The target is a phage protein from Staphylococcus pseudintermedius.

Target sequence: MAKVILKIDGKNKTFVKDKLNLGAIKAQAEFEKQLQTGFGALGELQNLYRKHRTILTKIEKVENKLAESDSEEEIESLYSQLDDLEETDEYKAFLKKSEELSNQVEDEQYEDDFDMHDAFADLLVKVFDHQFTVDQVFDGLEIENTLADTYAKIFAGNDAGKPKRKATTTKRQTKS

Starting minibinder sequence: SAYVDAAVKFFLAVDRGEPDLERVAREVLAEFEREVGSPDSPEYKFLAGFLSFQMVLALRARAQ

This is the structural model for those sequences.
Amino acid sequence: MAKVILKIDGKNKTFVKDKLNLGAIKAQAEFEKQLQTGFGALGELQNLYRKHRTILTKIEKVENKLAESDSEEEIESLYSQLDDLEETDEYKAFLKKSEELSNQVEDEQYEDDFDMHDAFADLLVKVFDHQFTVDQVFDGLEIENTLADTYAKIFAGNDAGKPKRKATTTKRQTKS
Amino acid sequence: SAYVDAAVKFFLAVDRGEPDLERVAREVLAEFEREVGSPDSPEYKFLAGFLSFQMVLALRARAQ
């Protein structure tokens, strides 16, 4: 379920899409792809992170142990482990690629904040079956904090937004 | 770089299952601001927009 409130002719009007059809799901996926492209090289950092997740996770674990340790012997051992991890070819490859992406981000960051708002308005018009226009979105949609928060609030009721009850599996096993 | 440091710290927090991703985003943005300057800067706004949507996508994935 998706729900949006627009101020139209001075009144708040609520629009509901009870069940997202394939067309709406596709429009959502296309919007999220446009966001990734609009962020350019910064959007590529997720792929870089995934490629190097193992070494980055190992480094984080050592850093977390350092933050909690009060033993000089343990601290020296943890710094030695950190040095060893940072000298690996895996980490050096990450650093090299991250430098390339950082330079690209600085070159690209100014290209189009405007297109994101247009893309979002177009998404809403598509999802809600053209019950309102792009202009009505721009005139009547209140952004409470960020565009991302507003997006999450509008789509919070769909199947993708519903929490799973995996954390309550132990309750299911108790037969009181 | 500051961008990479912020993004990696956020992605690691997502992988750890941190319950308060909004707090994590605020922390990495505060660190980024110290290196870049003003929250009015285009650099800060660009990163804040990116992290905001990454948080939404991460929370949606956790809800499945």

All structures and binding effects described here are computed predictions, not measurements.

## Candidate 1

For the L47I, F50Y, F53Y variant, the predicted verdict is a roughly equivalent binder. On binder helix 3, I47 still only grazes target L42, while Y50 adds target L45 and a hydrogen bond to the L42 backbone. Binder Y53 leaves the hydrophobic pocket of target F31, M116, L147, A148 and Y151 and lies against E32, L35 and F39. New contacts, including binder E22 with target N145, may offset that loss. The starting design remains the parent sequence.

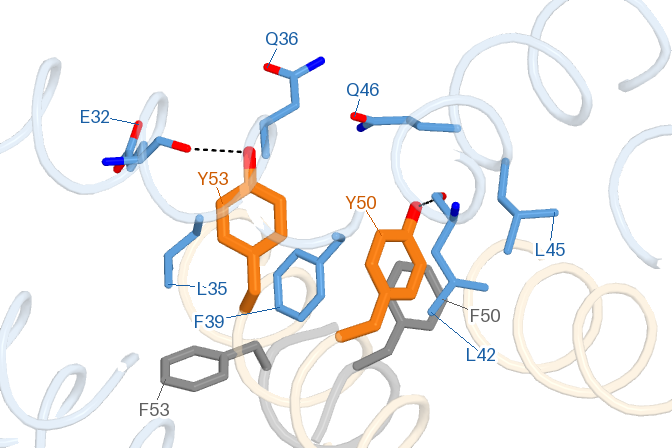
F53Y and F50Y near target L35, F39 and L42, with old side chains gray, new ones orange and target residues blue. Each close-up shows one of several predicted models, with close polar atoms joined by dashes; the text goes by what most predictions agree on, which may be fewer bonds.

## Candidate 2

If the binder is edited by D15Y, P42D and A63D, it is predicted to bind much less strongly. On helix 1, tyrosine 15 still touches target Y49 and R53 but loses aspartate's hydrogen bond and salt bridge to them, a plausible cost of removing the charge. Binder D42 gives up proline's contact with target Y110, binder D63 has no lasting partner, and the binder shifts position.

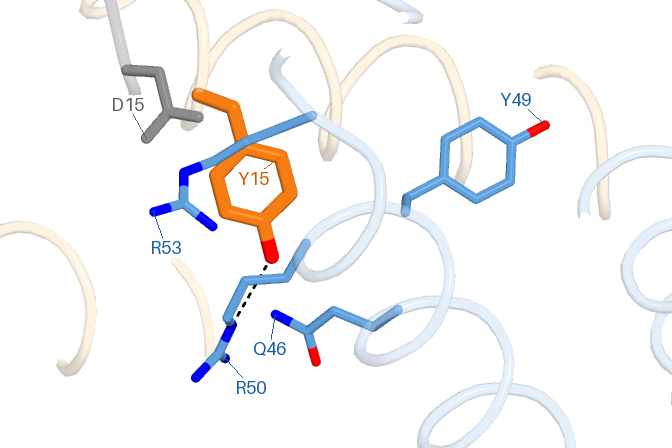
D15Y beside target Y49, R50 and R53.

## Candidate 3

Following L12Y, E43V and Q64W, modelled binding is much weaker. Binder L12 rests among target Y49, L56 and E60, whereas the larger, more polar tyrosine keeps only E60, suggesting a poorer fit. Valine at binder position 43 cannot retain glutamate's hydrogen bond to target Y110, and the binder's terminal W64 makes no persistent contact.

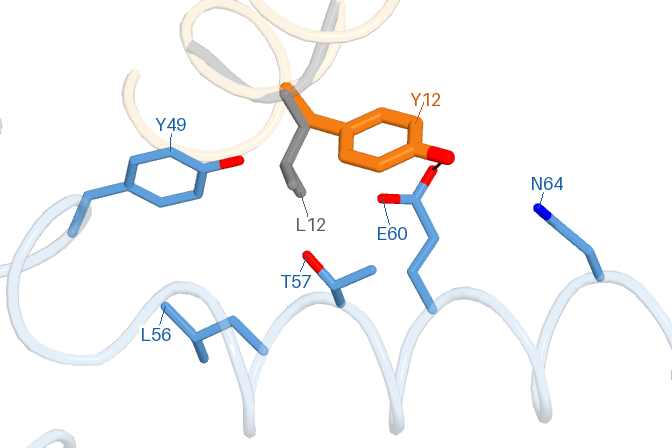
L12Y beside target Y49, L56 and E60.

## Candidate 4

The V8M, D15V, R60F mutant is expected to bind less avidly than the parent sequence. Binder M8 exchanges target L56 and F94 for Y49, and the binder moves. Its V15 stays against target Y49 and R53, and its F60 meets target Y151 and A152. These nonpolar contacts probably do not repay the lost salt bridges to target R53 and E32.

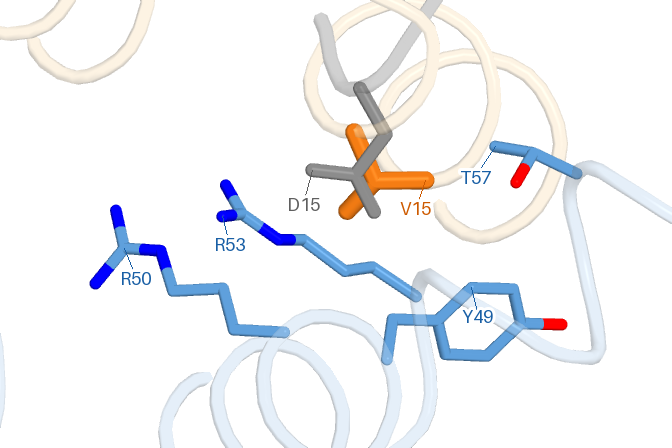
D15V near target Y49 and R53, with the old binder overlaid on the new pose.

## Candidate 5

For F11M, R16K and A63E, the computed verdict is an impaired binder. Binder M11 keeps target Q46 and Y49 and hydrogen-bonds to Y49 through its backbone, but loses target L45. Binder K16 preserves the salt bridge to target E60, while binder E63 only brushes target K171. Replacing a rigid ring with flexible methionine may matter, but the contacts offer no clear explanation.

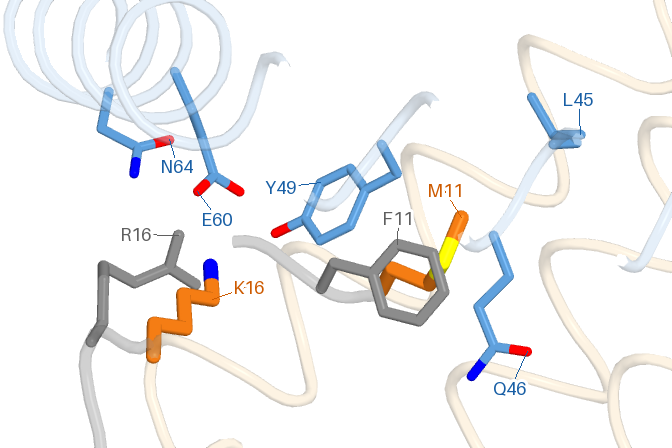
F11M and R16K near target L45, Q46, Y49 and E60.

## Candidate 6

With A7H, R16K and A63L, the binder is predicted to hold the target much less strongly. Binder A7 sits lightly against target L45, whereas histidine reaches target L42. The binder is displaced and its V4 loses target L45 and S98, perhaps because the polar ring fits poorly beneath helix 1. Binder K16 again pairs with target E60, and binder L63 merely skims target P163 and R165.

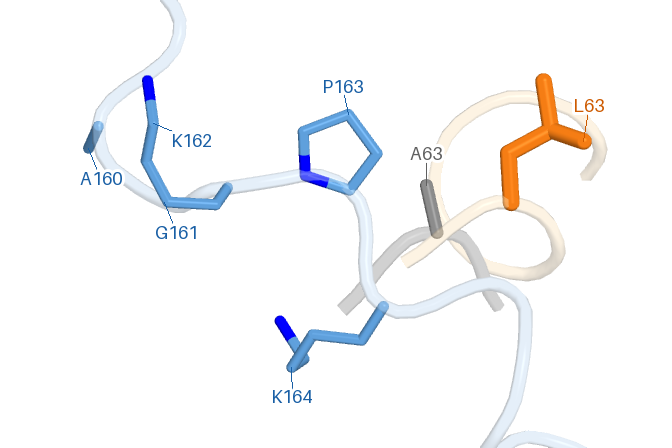
A63L alongside target residues A160 to K164.

## Candidate 7

Following V8W, L12I and E43M, computed binding is much weaker. No reliable bound arrangement emerges, so the new contacts are unknown. In the parent sequence, binder V8 and L12 share target L56, and binder E43 hydrogen-bonds to target Y110. Tryptophan could crowd the first site, and methionine would forfeit the polar link.

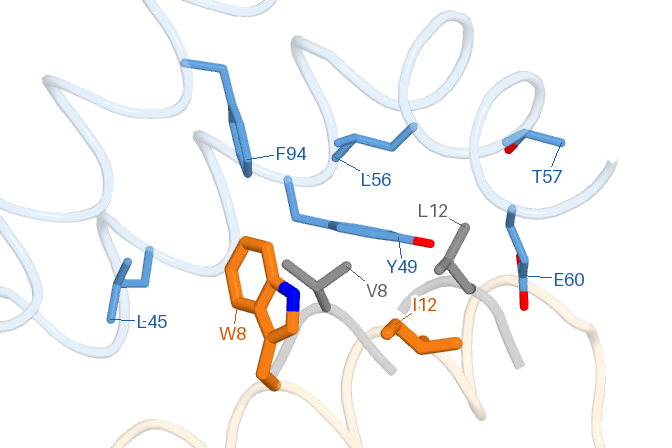
V8W and L12I with target Y49, L56, E60 and F94.

## Candidate 8

The L12F, F50S, F53W mutant is expected to bind less avidly than the parent sequence. Binder F12 keeps leucine's partners and adds target T57, while binder W53 occupies the same pocket as phenylalanine. The small S50, however, loses target F39 and scarcely reaches L42, and binder F46 leaves both as the pose changes. Uncovering this hydrophobic patch is the likeliest cost.

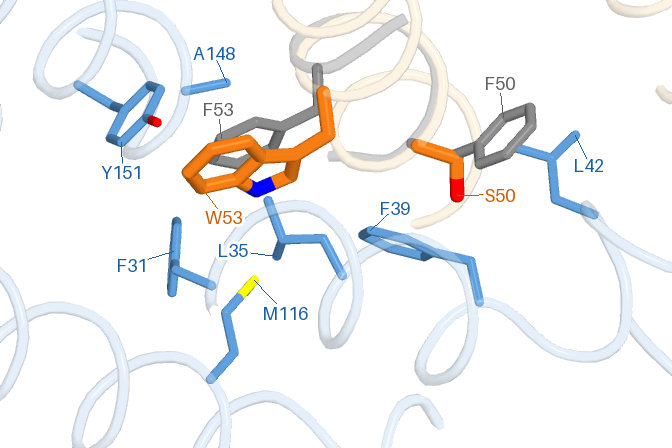
F53W and F50S among target F31, L35, F39, L42 and Y151.

## Candidate 9

For F50R, S52Y and A63E, the prediction is an impaired binder. Binder R50 gains a salt bridge to target D112, binder Y52 meets target T146, and binder E63 has no stable partner. Yet the binder shifts, its R50 loses target F39, and its F46 loses target F39 and L42. The new charge pair appears not to replace nonpolar coverage here.

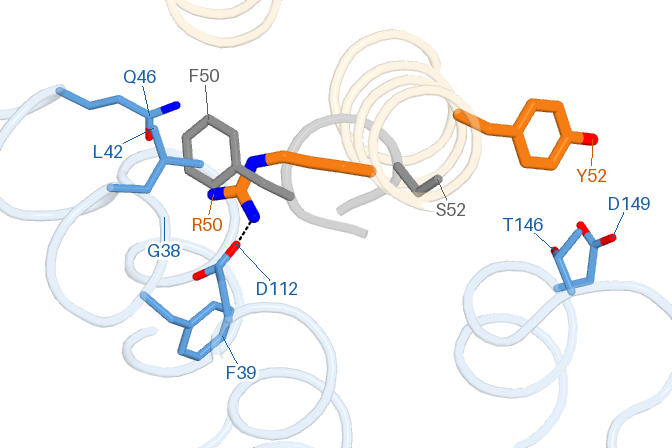
F50R and S52Y near target F39, L42, D112 and T146.

## Candidate 10

If edited by F11A, R16Q and F46Y, the binder is predicted to bind much less strongly. Alanine at position 11 keeps target Q46 but not L45 or Y49, and neutral Q16 loses the salt bridge to target E60. Binder Y46 retains only target F39 in an altered pose. With both helices losing contacts, no single edit can be blamed.

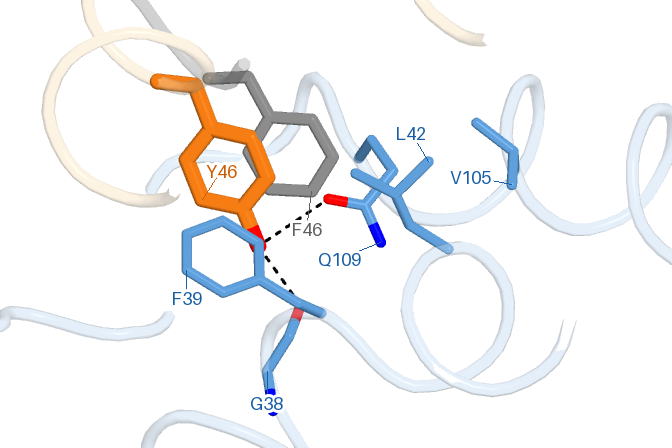
F46Y near target F39, L42, V105 and Q109.

## Candidate 11

After D15W, A63W and Q64W, modelled binding is much weaker. The binder cannot be placed on the target with confidence. Its positions 63 and 64 contribute little contact in the parent sequence, so losing D15's polar links to target Y49 and R53 is a reasonable, though unproven, explanation.

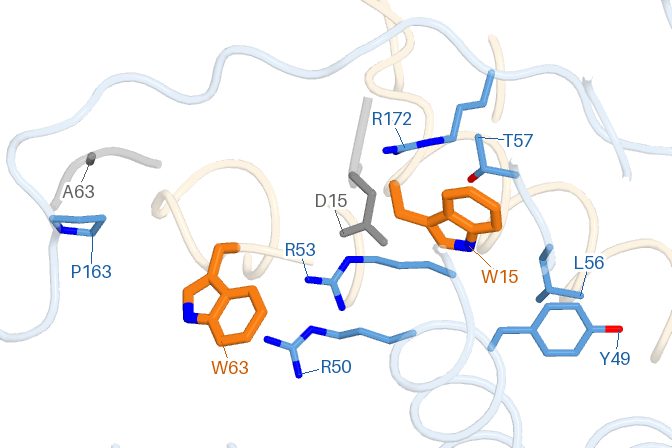
D15W and A63W with target Y49, R53, P163 and R172.

## Candidate 12

The Y3S, P42W, Q64L mutant is expected to bind more avidly than the parent sequence. Binder S3 loses tyrosine's hydrogen bond to target Q109, and binder W42 leaves target Y110. Both only graze target V105, and binder L64 has no regular partner. Binder S1 and V4 gain contacts with target S102, but others are lost, so the improvement is not readily explained. This candidate becomes the parent sequence.

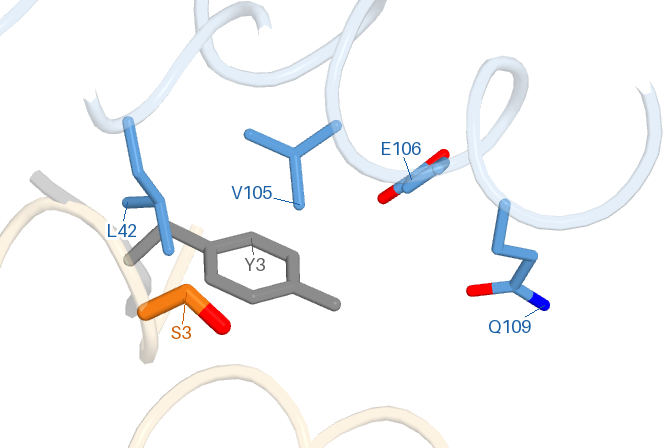
Y3S near target L42, V105 and Q109.

## Candidate 13

For F11H, G17Q and V56F, the computed verdict is a severely impaired binder. Its placement is too uncertain to assign contacts. Histidine makes binder position 11 more polar, and phenylalanine may be too large where binder V56 fits against target A148 and A152. Binder G17 is a loop residue with no consistent target contact in the parent sequence.

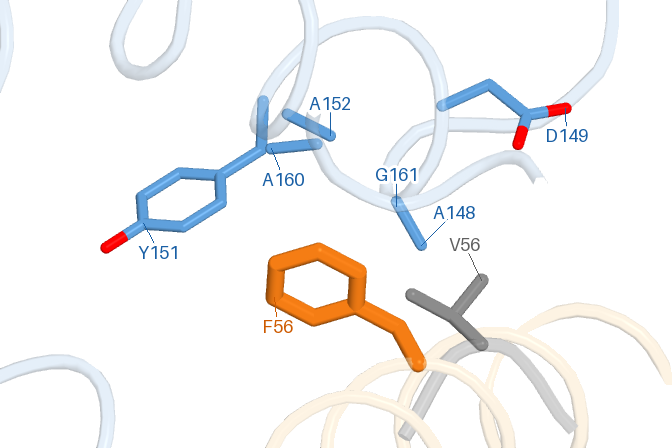
V56F with target A148, Y151 and A152.

## Candidate 14

If the parent sequence is edited by W42P, F46L and F53W, it is predicted to bind more strongly. Binder W53 keeps all of phenylalanine's pocket contacts and adds target F39, suggesting that the larger ring fills the site more fully. Binder L46 still covers target F39 and L42, and the restored P42 makes no lasting contact. F53W also appears in candidate 8, where the accompanying F50S may mask a benefit, but neither candidate isolates it. All three edits are carried forward.

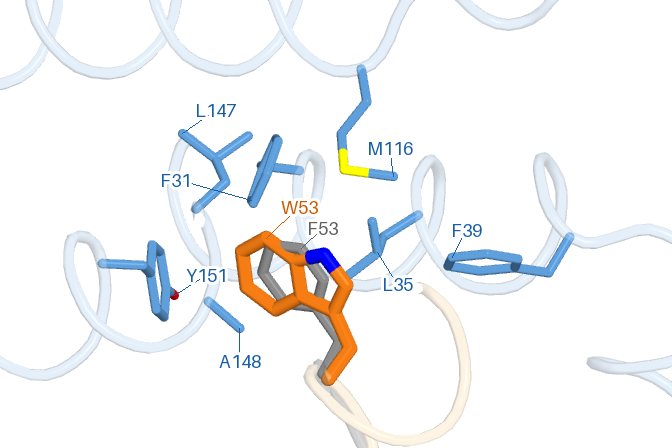
F53W among target F31, L35, F39, M116 and Y151.

## Candidate 15

Following S3Y, A7V and G49N, modelled binding is stronger. Each edit turns a marginal contact into a firm one: the restored binder Y3 lies against target L42 and V105, binder V7 against target L45, and binder N49 against target F39. Filling these gaps plausibly outweighs binder F11's loss of target L45. Since Y3S and its reversal both occur in improved candidates, tyrosine's own contribution is unclear. This candidate becomes the parent sequence.

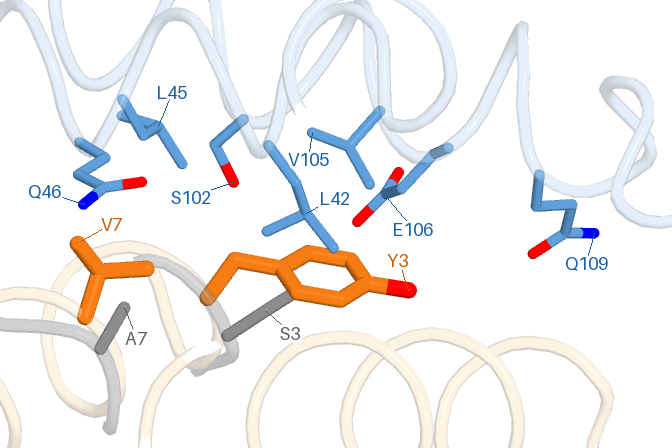
S3Y and A7V near target L42, L45 and V105.

## Candidate 16

The D15V, Q54K, R60H mutant is expected to bind far less avidly than the parent sequence. Binder K54 keeps the hydrogen bonds to target Q36 and Q46. Binder V15, however, loses the polar links to target Y49 and R53, and binder H60 offers target E32 a hydrogen bond in place of a salt bridge. As in candidate 4, the pose changes, suggesting that these charge pairs help position the binder.

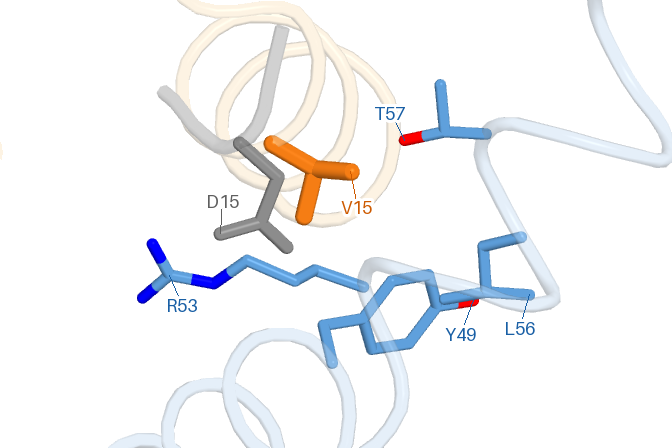
D15V beside target Y49 and R53, with the old binder superimposed on the new pose.

## Candidate 17

For E43Q, F50L and S52Q, the predicted verdict is a greatly impaired binder. Binder Q43 gains contact with target Y110, and binder Q52 hydrogen-bonds to target T146. Binder L50 keeps target F39 and L42 but loses Q46. An aromatic ring may suit position 50 better, though these modest changes do not explain so large a drop.

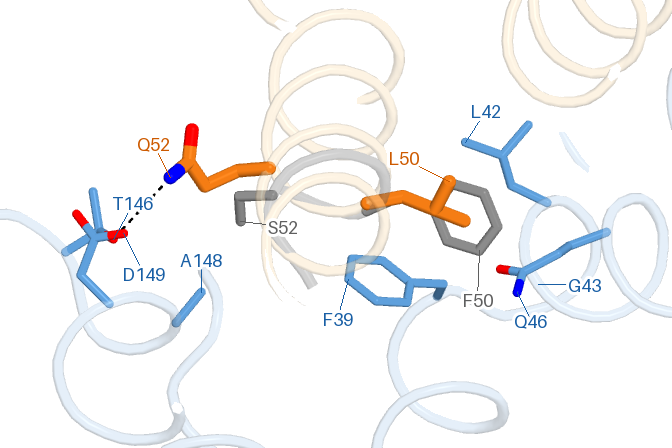
F50L and S52Q near target F39, L42, Q46 and T146.

## Candidate 18

With F11I, L12I and L46E, the binder is predicted to bind much less strongly. Binder I11 loses target Y49 and binder I12 loses all sustained contact, suggesting that side-chain shape matters as well as hydrophobicity. The binder's charged E46 leaves nonpolar target F39 and L42 to hydrogen-bond with target Q109, and the binder repositions. These edits are not retained.

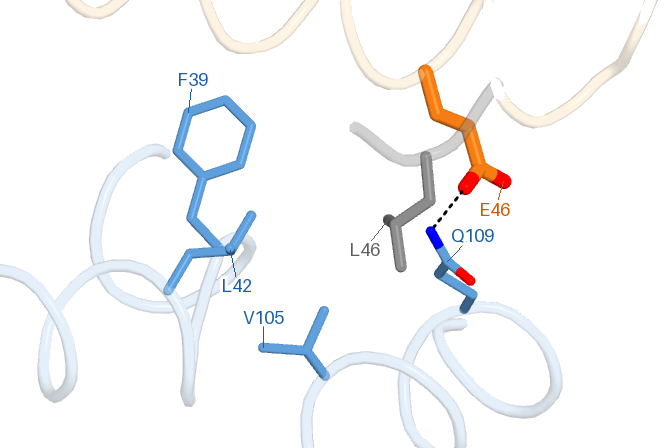
L46E near target F39, L42 and Q109.

## Final design and target preferences

Candidate 15 is the best design overall, with far stronger predicted binding than the start. Its net edits are A7V, F46L, G49N, F53W and Q64L.

Final sequence: SAYVDAVVKFFLAVDRGEPDLERVAREVLAEFEREVGSPDSPEYKLLANFLSWQMVLALRARAL

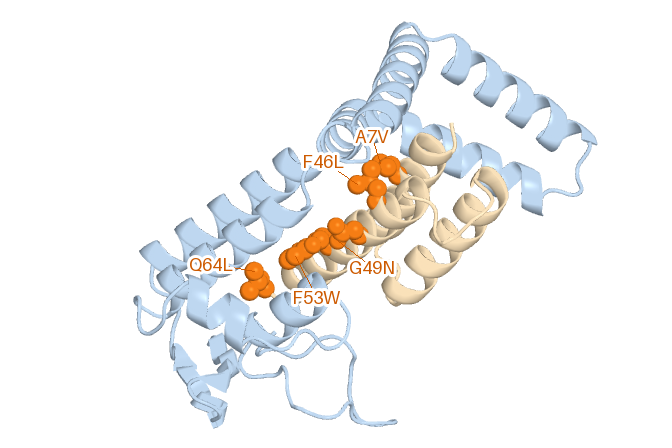
The final complex, with the target pale blue, the binder pale orange and side chains that differ from the start as orange spheres.

Because the edits come in groups, preferences at single positions are inferences. On binder helix 3, the predictions favor a large aromatic at 53 for the pocket around target F31, M116 and Y151. They also favor an aromatic at binder 50 and a nonpolar residue at 46 over target F39 and L42, with a compact side chain at binder 56. On helix 1, they favor valine at 4 and 7 against target L45, and phenylalanine at 11 and leucine at 12 around target Y49.

Charge pairs flank this core: binder D15 with target R53, binder R16 with target E60, and binder R60 with target E32. The predictions disfavor removing these charges, placing small or charged residues over target F39 and L42, enlarging binder positions 8 or 56, and reshaping binder positions 11 and 12.